Substitutions in a minibinder against the lipopolysaccharide export system protein LptA

Target, LptA from Pseudomonadota: MKNKYLLFVLLFIIGTSSYALKTDASKPVEITADHATFDQKNMVSVFTGNVVITQGTLVVHSEKGTASQDKEGYQTIQLFGSPVTFSQLNDDGEKTEGQGNNFQYTTKTNLAVLSGRARVKKGDNLVIGDKLTYNTQSQIFTANSTDANGVTTTKSGRVTVILQPNQKAQDGNKQSGINLQ

Starting binder: SDNMTPEQRAQLEKLESQYRATAEEAQRVKDDPDKPDDDPEKQRAVIRLYERLFFLSMFIATHIAAAQ

The predicted pose of the binder on its target:
């Protein structure tokens, strides 16, 4: 793997600030993988083996990734793993992290989908479901108990939301909620 | 390695030219003195240009990696 030049906007965000330009999005993106191929005719990139994508504070790990552009110019990224993981700090220093077995984003719908035992934690707030979706244009977040293919991947078939009413700097009076590992 | 055919090199140069043009447009939109940084239209325009830069970067990176 040699020089990598990437710049990215990947919005995995519950409760993002819509008023500020994200600092990470203007930074170079680097990709490392064991193997990469590019189909010039069909505009398809494939990365396999220990895939790591970084952009500023954004770090993504997966087993495989693809990026493509269709004839109309719509672009799609897909990531596959057991799990795919990500973490990012926003400009205020709040950490967002998550995991799932599959991720997809397409500019055709502006829909980011994390599926297969999906979990997203933003600060002390945690959302768990089979499929977590975020529309990057409308900024609407949805969680449900089925993955993108309609297969239930949890036994409960329910969405779990855990909210922490107390800040981490406050202890002694009330217990914190559930912690992600 | 640098074992690109002339056709592969020409496509890489096209992708790199598209990257530079998109990056320049993103900077121009960000630097527009008539709109504050929190203007919703400015933010949407910059986000879409950054999305284009991300995908161009993916295609450029794999093009270079596949030539090795």
């Amino acid at each position: 793997m040699k020089n990598k030049y990437l710049l990215f906007v990947l919005l995995f965000i519950i409760g993002t600030s819509s008023y500020a330009l994200k600092t990470d999005a203007s930074k170079p993106v680097e990709i490392t993988a064991d193997h990469a191929t590019f189909d010039q005719k069909n505009m398809v990139s494939v990365f396999t083996g220990n895939v790591v994508i970084t952009q500023g504070t954004l770090v993504v790990h997966s087993e495989k990734g693809t990026a493509s552009q269709d004839k109309e110019g719509y672009q799609t990224i897909q990531l596959f793993g057991s799990p795919v993981t990500f973490s990012q700090l926003n400009d205020d220093g709040e950490k967002t992290e998550g995991q799932g077995n599959n991720f997809q984003y397409t500019t055709k719908t502006n829909l980011a989908v994390l599926s297969g035992r999906a979990r997203v934690k933003k600060g002390d707030n945690l959302v768990i479901g089979d499929k977590l979706t975020y529309n990057t244009q409308s900024q609407i977040f949805t969680a449900n108990s089925t993955d993108a293919n309609g297969v239930t991947t949890t036994k409960s078939g329910r969405v779990t939301v855990i909210l922490q009413p107390n800040q981490k700097a406050q202890d002694g009076n009330k217990q914190s909620g559930i912690n992600l590992q | 390695s640098d074992n690109m055919t002339p056709e592969q090199r020409a496509q890489l140069e096209k992708l790199e030219s598209q990257y530079r043009a998109t990056a320049e447009e993103a900077q121009r939109v960000k630097d527009d003195p008539d709109k504050p940084d929190d203007d919703p239209e400015k933010q949407r325009a910059v986000i879409r240009l950054y999305e284009r830069l991300f995908f161009l970067s993916m295609f450029i990176a794999t093009h270079i990696a596949a030539a090795q």

All structures and effects on binding described here were computed rather than measured, and remain predictions however reasonable they look.

Step 1. The starting binder served as the first template and received Q11F in helix 1, where the glutamine had rested against target Q40. The substitution was predicted to improve binding. F11 kept that contact and also reached target F38 and M43, whose nonpolar side chains probably suited an aromatic ring better than an amide. This variant became the template.

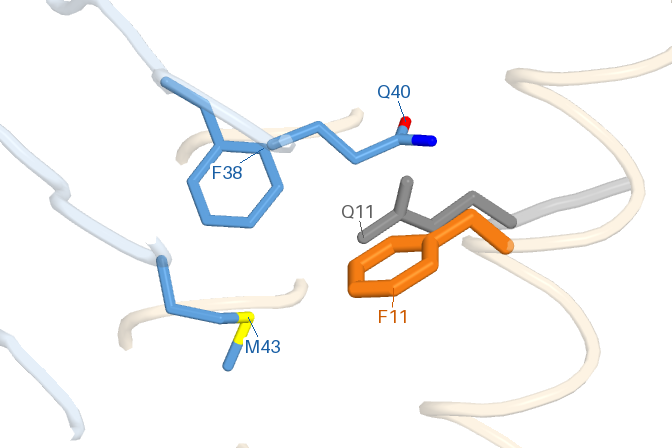
Q11F beside target F38, Q40 and M43, with the old side chain in gray, the new one in orange and target residues in blue. Dashes in these pictures mark polar contacts in a single prediction; the discussion ignores those that don't recur across predictions.

Step 2. E51Y replaced a helix 2 glutamate that hydrogen-bonded to target Y105 and lay against Y105 and T107. Predicted binding stayed about level, and the template was kept. The tyrosine touched target F103, Y105 and T136 without that hydrogen bond. The binder also shifted, forming hydrogen bonds elsewhere while losing packing at its Y50, F55 and M58, so gains and losses may have cancelled.

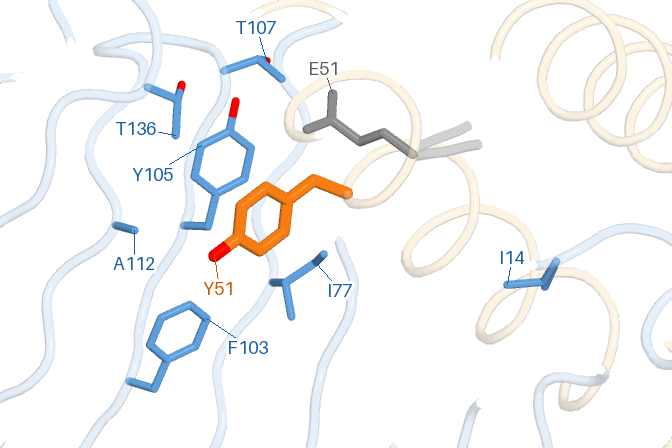
E51Y among target F103, Y105, T107 and T136.

Step 3. I47W and Y50I were made together in helix 2. I47 had no lasting target contact, while Y50 lay against target A25 and S26. The pair was predicted to impair binding and was dropped. W47 reached target T136, and I50 touched target L21 and A25 but not S26. Losing the broad tyrosine ring may have been costly, although the bulky tryptophan could equally have been responsible.

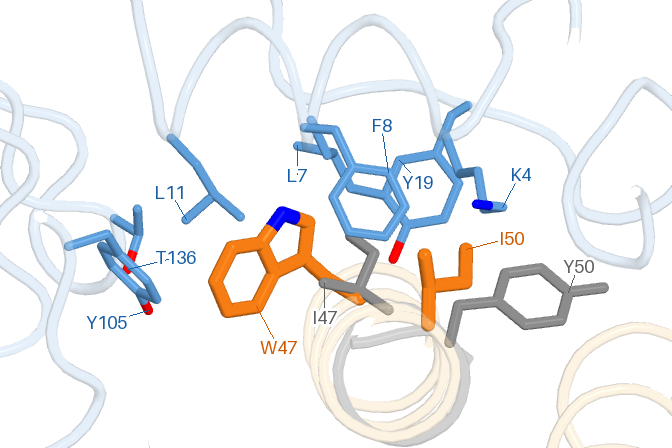
I47W and Y50I, with target residues including Y19, Y105 and T136.

Step 4. F11Y altered the ring lying against target F38, Q40 and M43, and A61G removed a helix 2 methyl group that grazed target I31. Modelled binding was impaired, so neither was retained. Y11 had the same partners as F11, and G61 only brushed target F8, leaving the loss unexplained by contacts. An awkwardly buried hydroxyl or a helix loosened by glycine were both possible causes.

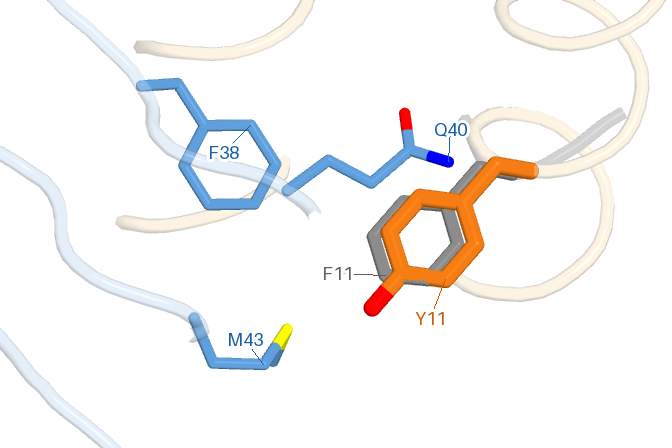
F11Y next to target F38, Q40 and M43.

Step 5. Q43I changed a helix 2 residue in faint contact with target S18 and Y19. It made little difference to predicted binding, and the template stood. I43 skimmed target T16, S17 and L21, and binder V46 settled against L21. The position seemed too peripheral for a nonpolar side chain to help.

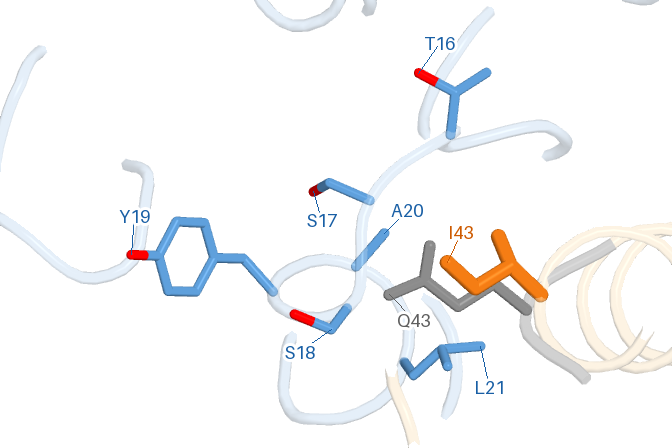
Q43I near the target stretch from T16 to L21.

Step 6. R44G and F55V were combined in helix 2, where R44 had no consistent partner and F55 covered target Q75, T76 and I77. Together they were predicted to impair binding, and both were discarded. G44 stayed out of steady contact, V55 lost T76, and the binder moved, bringing its F54 against target Q55. Valine probably filled the ring's space poorly, but glycine may also have destabilized the helix.

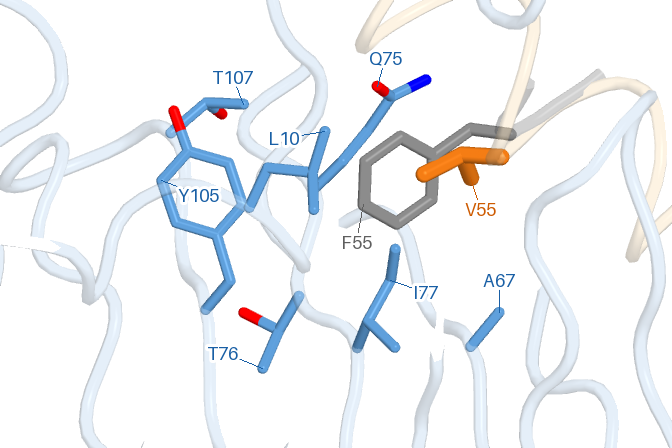
F55V facing target A67, Q75, T76, I77 and Y105.

Step 7. F59E put a carboxylate in place of a helix 2 ring nestled among target F38, M43, A67, S68 and Q69. This was predicted to impair binding severely, and F59 was kept. The variant could not be placed reliably on the target, so its contacts were unknown. Most likely, a largely nonpolar patch could not make up for stripping water from a charged group.

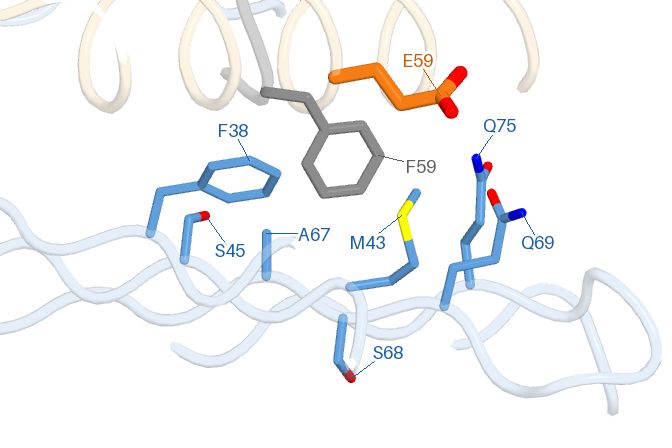
F59E with target F38, M43, A67, S68 and Q69.

Step 8. F55D changed only the binder ring that spanned target Q75, T76 and I77. A large impairment of binding was predicted, and the template was left alone. No trustworthy bound arrangement emerged. Aspartate is short, charged and a poor helix former, and this result, taken with step 6, suggested that the site needed nonpolar bulk.

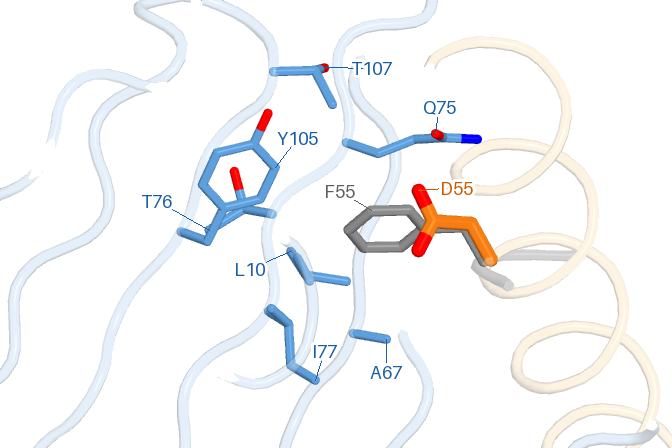
F55D laid onto the template's pose, beside target Q75, T76, I77 and Y105.

Step 9. I47R and A66S were introduced far apart on helix 2. I47 lacked a stable partner, and A66 touched target T37. The combination was predicted to improve binding and became the template. R47 hydrogen-bonded to target T136, S66 stayed on T37, and binder L15 gained contact with target F38. Polar side chains may have suited these edge positions, though neither substitution was tested alone.

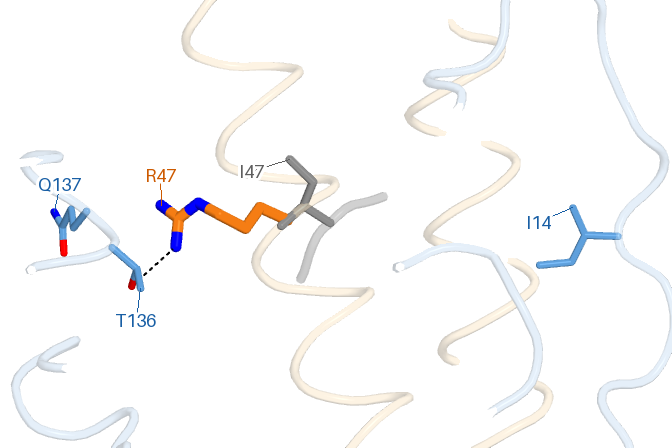
I47R near target I14, T136 and Q137.

Step 10. T62V exchanged a hydroxyl for a methyl in helix 2, where the threonine had hydrogen-bonded to target S45 and sat against S45 and F47. Predicted binding was greatly impaired, so T62 stayed. V62 touched target F38 and S45 but could not form the bond. Binder L15 also left target F38, and binder H63 lost a hydrogen bond to target Q40. Because valine and threonine are similar in size, the missing hydroxyl was the likely cause.

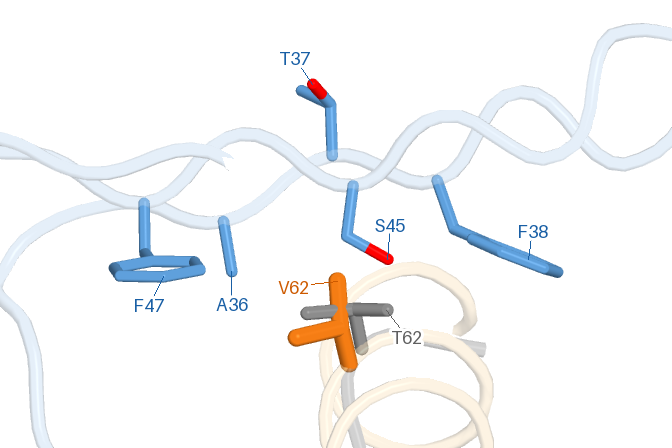
T62V among target A36, F38, S45 and F47.

Step 11. M58I replaced a helix 2 methionine that reached target I31, F47, A67 and I77. An improvement in binding was predicted, and the variant was adopted as the template. I58 touched only I31. The binder also lost the hydrogen bonds from R47 to target T136 and from H63 to target Q40, along with T62's contact with target F47. The contacts therefore did not explain the gain, though the less flexible isoleucine may have been easier to immobilize.

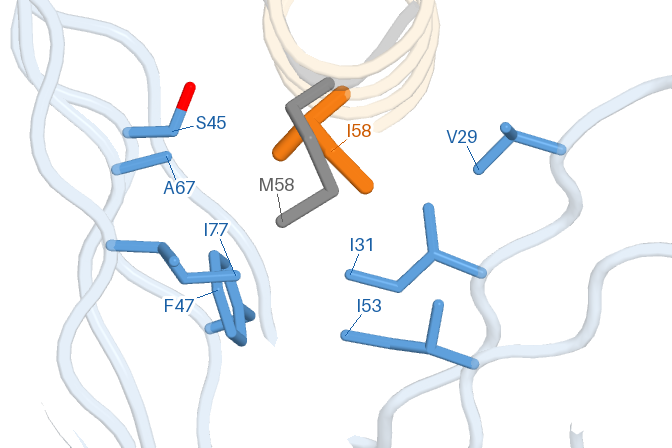
M58I with target I31, F47, A67 and I77.

Step 12. Q18E added a negative charge at a helix 1 position with no regular target contact. Binding was predicted to remain much the same, and the substitution was not kept. E18 likewise found no partner, which probably explained the result. The hydrogen bond from binder R47 to target T136 returned without evident benefit.

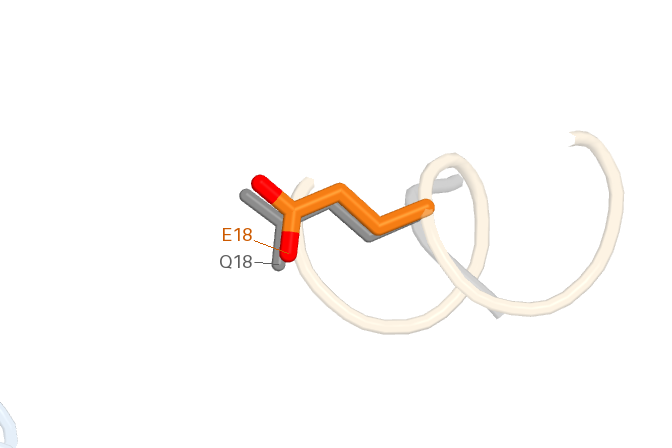
Q18E, with no target residue close enough to be drawn.

Step 13. E51Q neutralized the binder glutamate that leaned on target Y105 and hydrogen-bonded to it. Computed binding hardly moved, leaving the template as it was. Q51 preserved both interactions, suggesting that the charge itself contributed little.

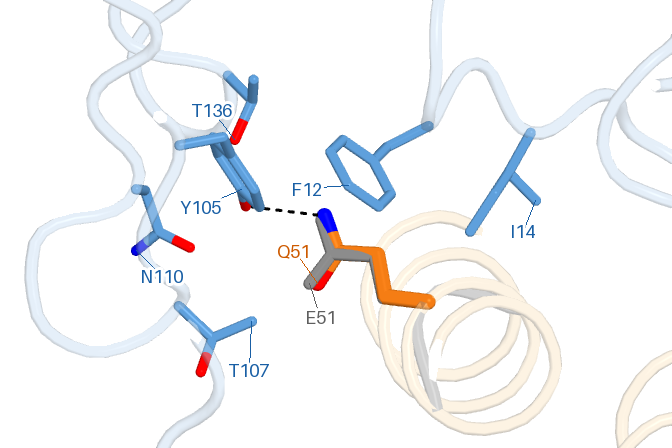
E51Q beside target Y105, T107, N110 and T136.

Step 14. Q43R was paired with E51N. In the template, Q43 grazed target S17 and S18, and E51 was packed against and hydrogen-bonded to target Y105. No appreciable change in binding was predicted, and neither was carried forward. R43 only brushed target S18 and L21, while the shorter N51 kept the hydrogen bond but lost the packing. Both positions appeared tolerant, as in their earlier variants.

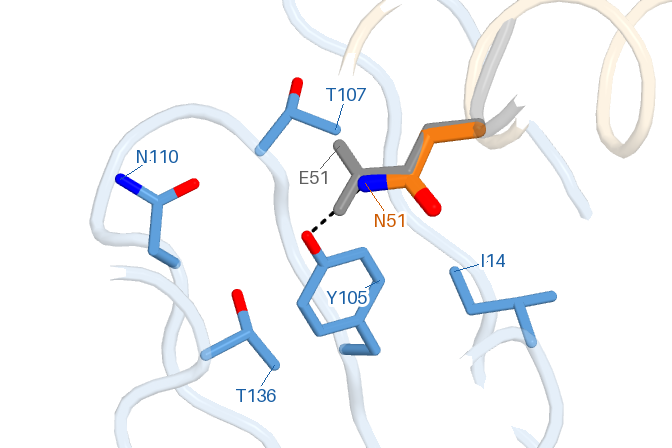
E51N near target Y105, T107 and N110.

Step 15. F55T and H63Q were made in helix 2, where F55 lay across target A67, Q75, T76, I77 and Y105, and H63 rested on target F38. The pair was predicted to impair binding and was set aside. T55 retained only Q75, whereas Q63 kept F38 and added a hydrogen bond to target Q40. Lost packing at binder position 55 was the likelier cause, in line with the valine and aspartate variants, but H63Q could not be excluded.

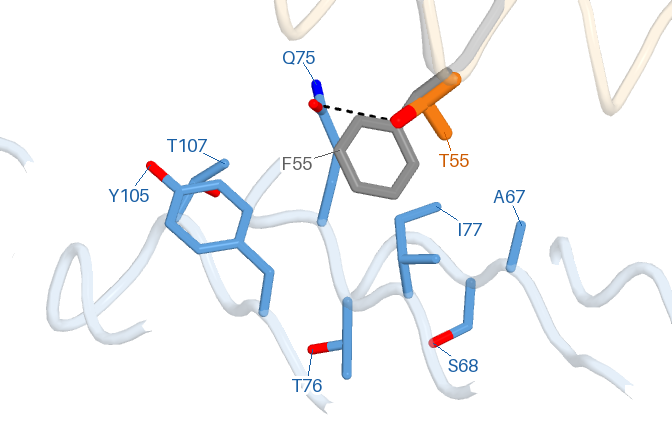
F55T opposite target A67, Q75, T76, I77 and Y105.

The best design was the template from step 11, which carried Q11F, I47R, M58I and A66S. Together these were predicted to improve binding greatly over the starting binder, with a confidently modelled interface.

Final binder: SDNMTPEQRAFLEKLESQYRATAEEAQRVKDDPDKPDDDPEKQRAVRRLYERLFFLSIFIATHIASAQ

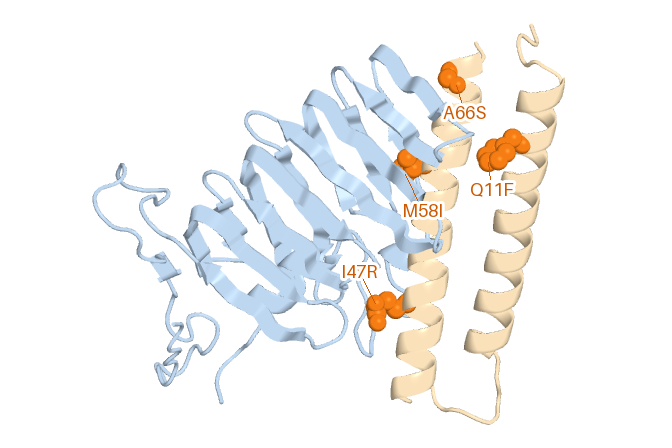
The whole final complex, with the target in pale blue, the binder in pale orange and the side chains changed by Q11F, I47R, M58I and A66S as orange spheres.

Against LptA, the predictions favored large nonpolar side chains on helix 2 facing the target's strands: F55 over target Q75 to I77, and F59 between target F38, M43 and A67 to Q69. They also favored the T62 hydroxyl bonded to target S45, isoleucine over methionine at 58 beside target I31, and phenylalanine at 11 against target F38 and M43. Binder L15, Y50, F54, S57 and H63 lined the interface too, but were never varied alone.

At the binder's edges, R47 and S66 were favored as a pair, while positions 18, 43 and 51 accepted every replacement tried without predicted gain. The predictions argued most strongly against acidic residues at 55 or 59 and against removing the hydroxyl at 62. Small residues at 55, glycine in helix 2, tyrosine at 11 and I47W with Y50I also appeared best avoided, though that evidence came only from paired substitutions.